Client: The target is the ribonuclease P protein component from Candidatus Bipolaricaulota: MMNMSPTLGRDHRLRRRRDIAPVFQRGQRLEAPLFSFRILRKEEPTPRLLVVAGRRLGGAVTRNRVKRAVREGFRLHKEAFAYLDTVVIPRKEATRLRPGDLSERLVEEFREVSDGQRNPPHERGLPTEEG

The starting antibody Fv is: VH: EVQLVQSGAEVKKPGESLKISCKGSGYDVTKRLIGWVRQMPGKGLEWMGDIFLRSSYIYYSEKFKVQVTISADKSISTAYLQWSSLKASDTAMYYCARMANNQGSAYDYWGQGTLVTVSS VL: DIVMTQTPLSLSVTPGQPASISCRSSQSVELEYGIKYLHWYLQKPGQSPQLLIYEGSNRYEGVPDRFSGSGSGTDFTLKISRVEAEDVGVYYCMQSYDSPKTFGQGTKVEIK

Modelled complex:
Amino acid sequence: MMNMSPTLGRDHRLRRRRDIAPVFQRGQRLEAPLFSFRILRKEEPTPRLLVVAGRRLGGAVTRNRVKRAVREGFRLHKEAFAYLDTVVIPRKEATRLRPGDLSERLVEEFREVSDGQRNPPHERGLPTEEG
Amino acid sequence: EVQLVQSGAEVKKPGESLKISCKGSGYDVTKRLIGWVRQMPGKGLEWMGDIFLRSSYIYYSEKFKVQVTISADKSISTAYLQWSSLKASDTAMYYCARMANNQGSAYDYWGQGTLVTVSS
Amino acid sequence: DIVMTQTPLSLSVTPGQPASISCRSSQSVELEYGIKYLHWYLQKPGQSPQLLIYEGSNRYEGVPDRFSGSGSGTDFTLKISRVEAEDVGVYYCMQSYDSPKTFGQGTKVEIK
């Protein structure tokens, strides 16, 4: 009767209000098929994660299953989230995938929508594609 | 500049098939969701579904799931809305709209609309 | 489905006067940390809808500051501080909190 889902280490969690609030206030909002993201770029390479799994996803068992899958995908692919504080907001449709598939889909979707958010210095003055 | 250009107005008879299109330009169309919204004559707006062009993930309104097919051809940055057998009750204006990244799940750009008229 | 109820359904406004439109949802459209999945659109006569306010209170780029949105949970309001002739049309709220996305019935704003 073991908890099969590992937890994120303390250094990889957005936990304090002073760290979370800027992501919601100044972070970029990215929309994808199974997830919405809020990301805030920072100078420190160590990525941090918050998963916001509201009651629209279902009961506590379902919400925890989705949270674990998101954290697992993040843990296995930290490089995709480097230099970012990231809030992940799963959509209701995410509850239909098995945990392994959901973990892979998280990383795939994040790479798809966050690509192009890294503007080289020489392009800093150009409008972003997403407006 | 961002644009969504829809195919032209259609006049059809019940039982005929139809496929209307929405072509995006001025951005990477494959990285954004495109939604379809129906507006029946003199009525409000109804969400029909969304598609993510790169992966072809489709979210249907249950109301429309068996009535229409949403699809895409990402090589030409185009989303489609299709009926296999039109009914008179399908007479409506159909909009496509792009889901914003920086404005949450709002639709920030809309096509000009495609009027579909189905009458015997 | 989340039912979105707008009041009033019609407004006739003297130019330069304020207007206020209410949108009520049958259940909360707000997540933790104040994330509000409530948006406002204007459909001018003969035109496609256009985004005015996203996530409850954020004005979309290019939208005049006479438009403001407020509210939380189930109750949201769009205000126009001074209605102008170009503001004529039908205003819709939309929730994107849960599937299916749903719109209010619309509020027709006219100049009298």

Consultant: Every structure and outcome here is a computed prediction, not a measurement.

Client: Numbering each chain sequentially, what happens with asparagine in place of heavy-chain Ser105 and serine in place of light-chain Leu31?

Consultant: The variant ranks far lower than the start, which remains the working design. The Ser105 backbone hydrogen-bonds to target Glu31, while Leu31 grazes target Gly54, Arg56 and Ile89. The variant cannot be placed reliably on the target, and neither substitution can be blamed alone.

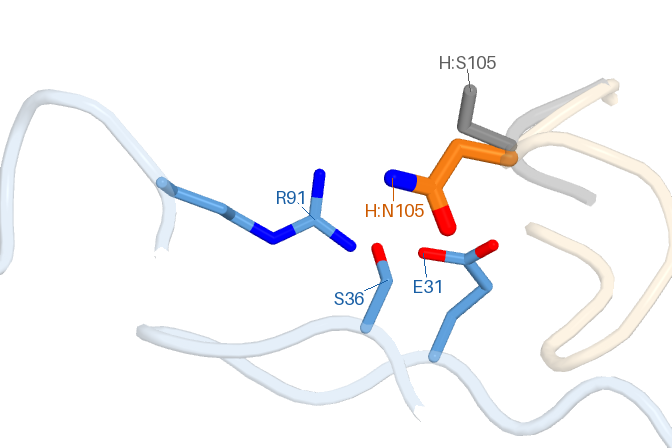
Asparagine (orange) in place of heavy-chain Ser105 (gray), overlaid on the earlier pose, with target Glu31, Ser36 and Arg91 (blue). In every panel, a dashed line is a polar contact in that particular model; the description keeps to bonds found in a majority of the models.

Client: And tyrosine in place of heavy-chain Leu33?

Consultant: Predicted affinity is much lower. This CDR-H1 leucine lightly touches target Glu31, Ala32 and Pro33, whereas tyrosine leaves the pose uncertain. Its hydroxyl-tipped ring may be too long or too polar for that spot.

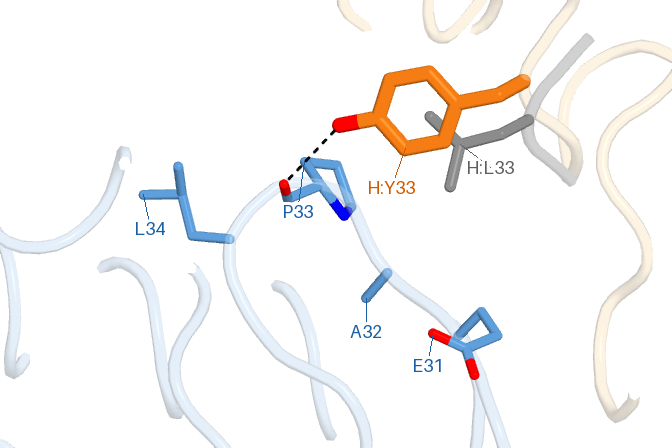
Tyrosine in place of heavy-chain Leu33, with target Glu31 through Leu34.

Client: Phenylalanine in place of heavy-chain Tyr57?

Consultant: It ranks about level and is not kept. The CDR-H2 ring still rests on target Pro33 and adds target Leu34 and Arg105, while heavy-chain Phe52 reaches target Val113. The hydroxyl appears dispensable, and the extra contacts bring no clear benefit.

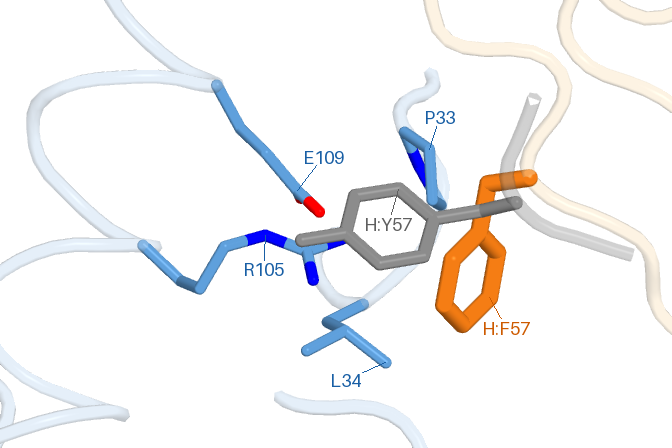
Phenylalanine in place of heavy-chain Tyr57, with target Pro33, Leu34 and Arg105.

Client: What about asparagine in place of light-chain Tyr33?

Consultant: That is expected to hurt badly. The CDR-L1 tyrosine lies against a hydrophobic patch of target Ile20, Phe24, Leu50 and Val52. With asparagine no dependable pose emerges, probably because a small polar amide cannot cover that surface.

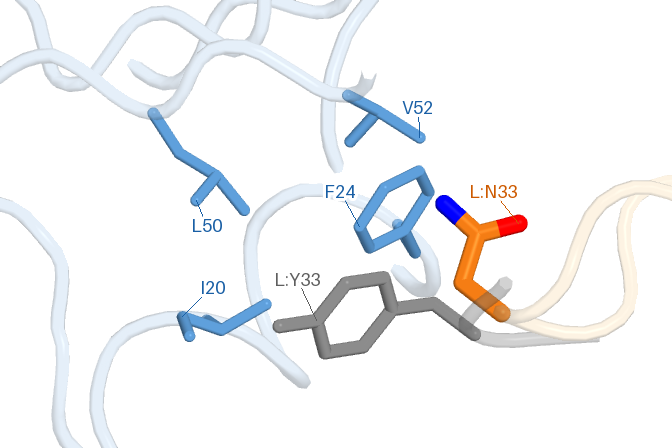
Asparagine in place of light-chain Tyr33, with target Ile20, Phe24, Leu50 and Val52.

Client: Asparagine in place of heavy-chain Lys31, with serine in place of heavy-chain Ala100?

Consultant: This variant ranks higher and becomes the working design. Lys31 forms a salt bridge with target Asp115, whereas Asn31 only skims target Glu112 and Val113. In CDR-H3, alanine and serine alike just brush target Glu31. These contacts neither explain the gain nor show which substitution supplies it.

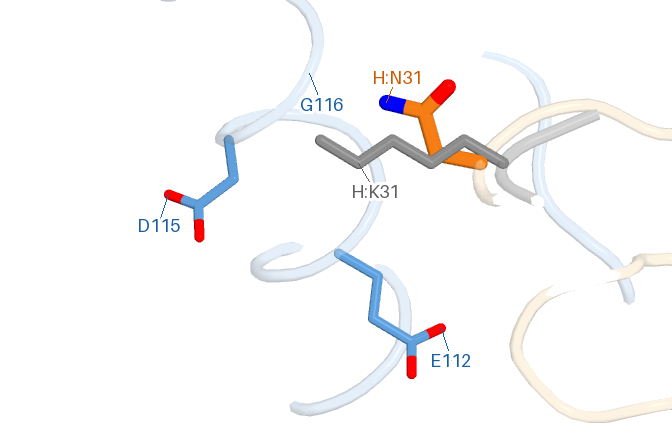
Asparagine in place of heavy-chain Lys31, with target Glu112, Asp115 and Gly116.

Client: How about aspartate in place of heavy-chain Asn101 and glutamine in place of light-chain Glu55?

Consultant: Predicted affinity is about the same, so neither is adopted. Asn101 contacts target Leu30 and hydrogen-bonds to the target's Glu31 backbone; Asp101 instead meets target Gln28 and the Arg29 backbone. In CDR-L2, Gln55 trades salt bridges with target Arg29 and Arg38 for a hydrogen bond to target Gln25. The pose differs, which may let new contacts offset the lost ones.

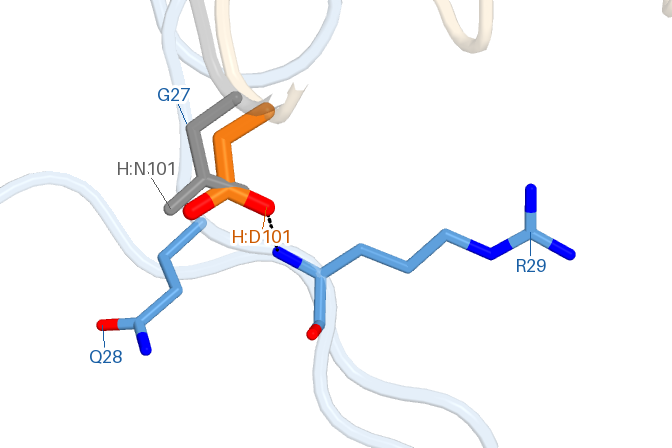
Aspartate in place of heavy-chain Asn101, the old binder overlaid on the new pose, with target Gly27, Gln28 and Arg29.

Client: And phenylalanine in place of heavy-chain Leu33?

Consultant: It is computed to be favorable and joins the working design. Where leucine only grazes target Ala32, Pro33 and Arg91, phenylalanine settles against Ala32 and Pro33. Heavy-chain Arg54 also gains a salt bridge with target Glu112. A nonpolar ring seems to fill this space better, suggesting that tyrosine's trouble is its hydroxyl, although the two variants have different backgrounds.

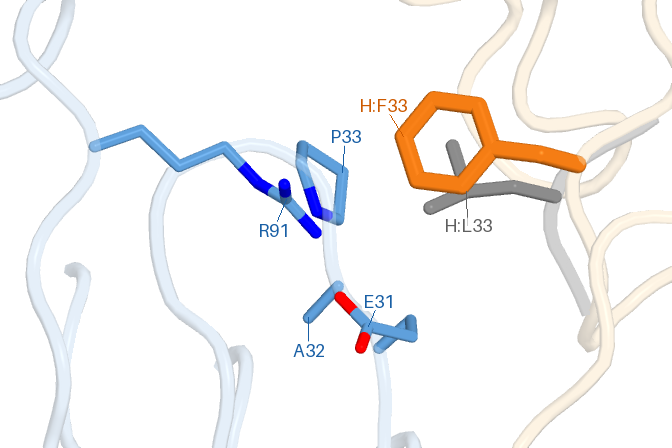
Phenylalanine in place of heavy-chain Leu33, with target Glu31, Ala32, Pro33 and Arg91.

Client: Glutamate in place of heavy-chain Phe52?

Consultant: That ranks far lower. The CDR-H2 ring lies against target Pro33 and Glu112, while glutamate forms a salt bridge with target Arg105 instead. Heavy-chain Tyr57 also loses target Leu34, and heavy-chain Asn101 loses target Leu30 and Glu31. The new charge pair apparently cannot repay the lost packing.

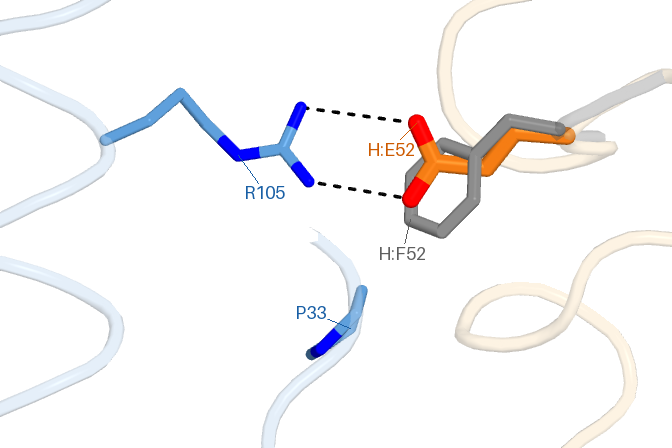
Glutamate in place of heavy-chain Phe52, the old binder overlaid on the new pose, with target Pro33 and Arg105.

Client: What about phenylalanine in place of both heavy-chain Tyr57 and light-chain Tyr97?

Consultant: The pair is computed to be roughly neutral, and the working design stands. Heavy-chain Phe57 keeps target Pro33 and Leu34. In CDR-L3, Phe97 keeps both its packing and its backbone hydrogen bond with target Arg56. None of these contacts requires a hydroxyl.

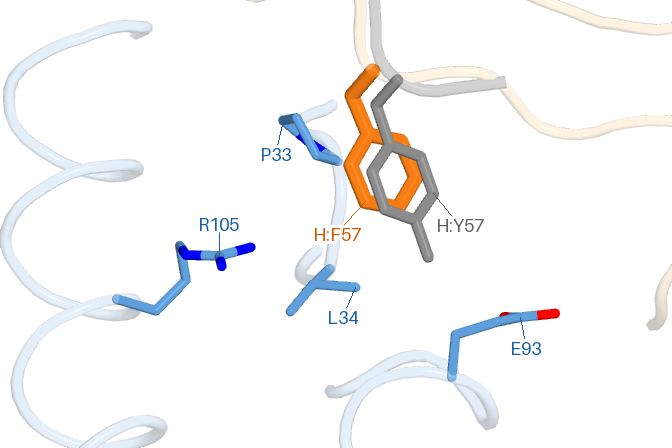
Phenylalanine in place of heavy-chain Tyr57, with target Pro33, Leu34, Glu93 and Arg105.

Client: Phenylalanine in place of heavy-chain Tyr59?

Consultant: Predicted affinity hardly moves, so tyrosine stays. This CDR-H2 ring loses its hydrogen bond to the target's Pro33 backbone but now leans on that proline, while retaining target Arg91 and Glu93. Packing may make up for the bond.

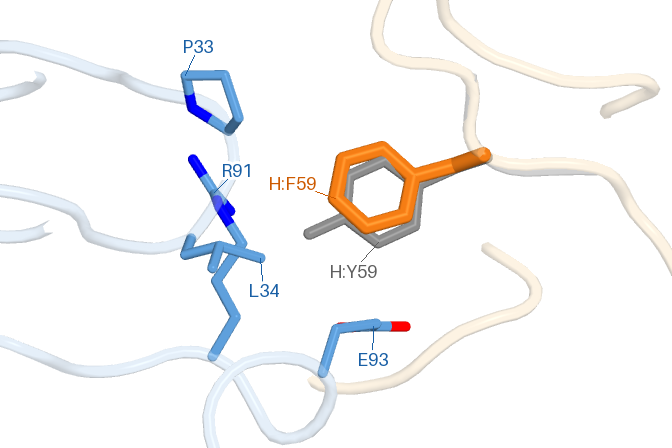
Phenylalanine in place of heavy-chain Tyr59, with target Pro33, Arg91 and Glu93.

Client: And tyrosine in place of both heavy-chain Gln103 and Gly104?

Consultant: Together they are computed to be strongly unfavorable. Both original CDR-H3 residues make only glancing contact. Tyr103 still just brushes target Arg29, while Tyr104 presses against target Arg29 and Arg38, hydrogen-bonding to the latter. However, heavy-chain Met99 loses target Glu31, and heavy-chain Asn101 loses target Leu30 and Glu31. The added bulk plausibly displaces the loop from this target strand.

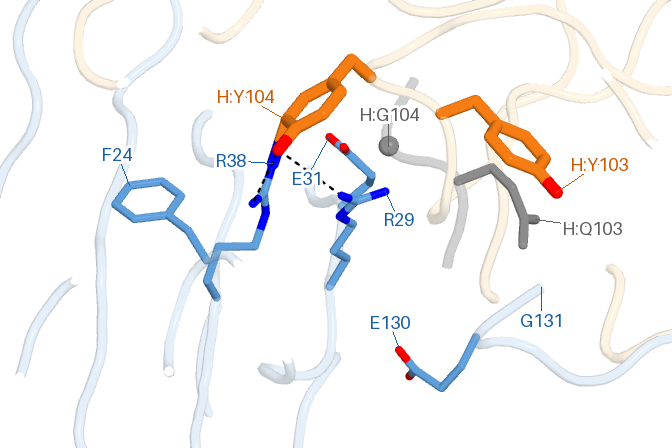
Tyrosines in place of heavy-chain Gln103 and Gly104, with target Arg29, Glu31, Arg38 and Glu130.

Client: Phenylalanine in place of heavy-chain Tyr57, with glutamine in place of heavy-chain Asp108?

Consultant: This is expected to help, and both enter the working design. Phe57 retains target Pro33 and Leu34, and CDR-H3 position 108 only skims target Glu130 either way. Heavy-chain Phe33 gains target Glu31, and heavy-chain Asn101 swaps its bond to that residue's backbone for a backbone-to-backbone bond with target Arg29. Since Phe57 is neutral in earlier variants, removing a negative charge near Glu130 may matter, but no variant isolates it.

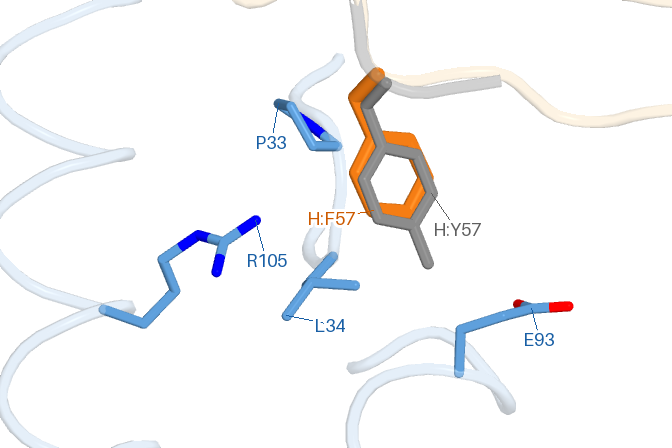
Phenylalanine in place of heavy-chain Tyr57, with target Pro33, Leu34, Glu93 and Arg105.

Client: How about histidine in place of heavy-chain Arg32 and phenylalanine in place of light-chain Ile35?

Consultant: Predicted affinity is far lower. Arg32 has no consistent target partner, whereas histidine hydrogen-bonds to target Glu129. Ile35 rests on target Phe24, and phenylalanine adds target Arg38 and Ile89. Yet heavy-chain Phe52 loses target Glu112 and Val113, and the heavy-chain Asn102 backbone loses its hydrogen bond to target Arg29. Either substitution might disturb the wider fit.

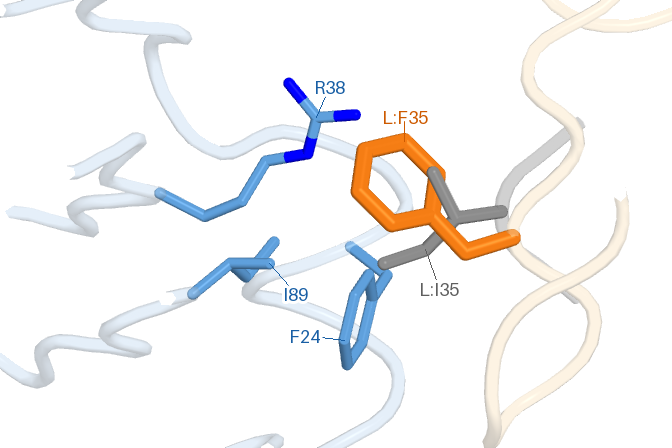
Phenylalanine in place of light-chain Ile35, with target Phe24, Arg38 and Ile89.

Client: Arginine in place of heavy-chain Asp28, with lysine in place of heavy-chain Asn31?

Consultant: The variant ranks about the same and is set aside. Unlike Asp28, which lacks a regular partner, Arg28 bonds with target Asp115 and Glu129. Lys31 turns a light touch on target Glu112 into packing and, like Arg28, forms a salt bridge with Asp115. Such charge pairs may gain little over their interactions with water.

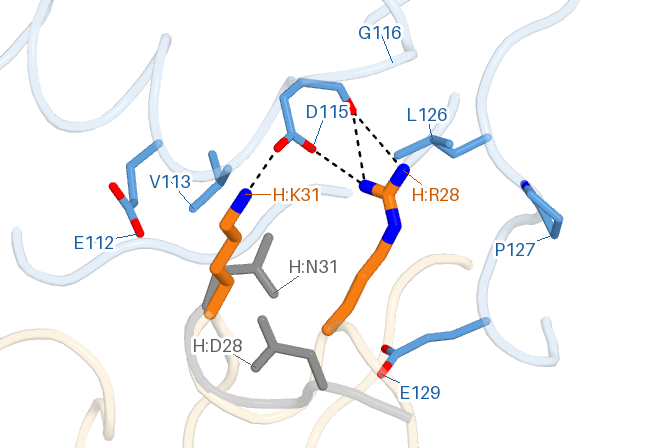
Arginine and lysine in place of heavy-chain Asp28 and Asn31, with target Glu112, Asp115 and Glu129.

Client: And phenylalanine in place of both light-chain Tyr33 and Ile35?

Consultant: That is expected to hurt. Light-chain Phe33 covers the same hydrophobic patch as tyrosine, and Phe35 again reaches beyond target Phe24 to Arg38 and Ile89. Heavy-chain Asn102 loses its bond to target Arg29, as in the other Phe35 variant. This hints at crowding by the larger residue, though the missing hydroxyl could also contribute.

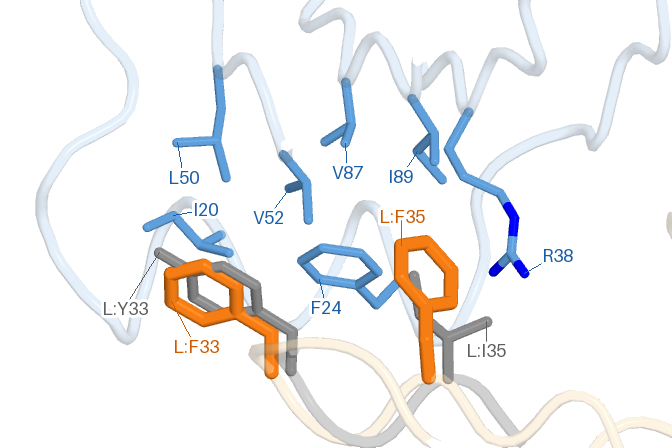
Phenylalanines in place of light-chain Tyr33 and Ile35, with target Ile20, Phe24, Arg38, Leu50, Val52 and Ile89.

Client: Which design is best overall?

Consultant: The working design carrying heavy-chain Asn31, Phe33, Phe57, Ser100 and Gln108, with the light chain unchanged, ranks far higher than the start: VH: EVQLVQSGAEVKKPGESLKISCKGSGYDVTNRFIGWVRQMPGKGLEWMGDIFLRSSFIYYSEKFKVQVTISADKSISTAYLQWSSLKASDTAMYYCARMSNNQGSAYQYWGQGTLVTVSS VL: DIVMTQTPLSLSVTPGQPASISCRSSQSVELEYGIKYLHWYLQKPGQSPQLLIYEGSNRYEGVPDRFSGSGSGTDFTLKISRVEAEDVGVYYCMQSYDSPKTFGQGTKVEIK

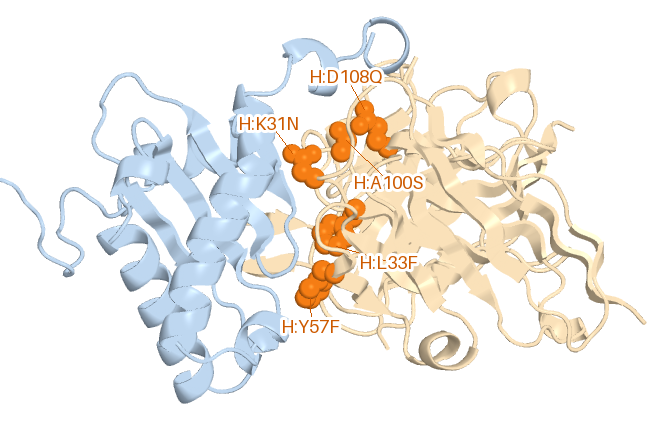
The final complex, with the target pale blue, the binder pale orange and the substituted side chains as orange spheres.

Client: So what does this target want from a binder?

Consultant: The predictions favor aromatic rings on two surfaces. Light-chain Tyr33 covers target Ile20, Phe24, Leu50 and Val52, with the smaller light-chain Ile35 alongside. Heavy-chain positions 33, 52, 57 and 59 surround the target's Pro33 loop, with phenylalanine favored at 33 and 52, and either phenylalanine or tyrosine tolerated at 57 and 59.

They also favor keeping heavy-chain Met99, Asn101 and Asn102 against the target strand from Arg29 to Glu31, and a ring at light-chain 97 against target Arg56. Neutral polar residues at heavy-chain 31, 100 and 108 are supported only as parts of paired substitutions.

They disfavor tyrosine at heavy-chain 33, glutamate at heavy-chain 52 and asparagine at light-chain 33. Paired variants also caution against bulk at heavy-chain 103 and 104 or light-chain 35, and against combining heavy-chain Asn105 with light-chain Ser31. Overall, the predictions favor preserving ring packing and strand contacts over adding salt bridges.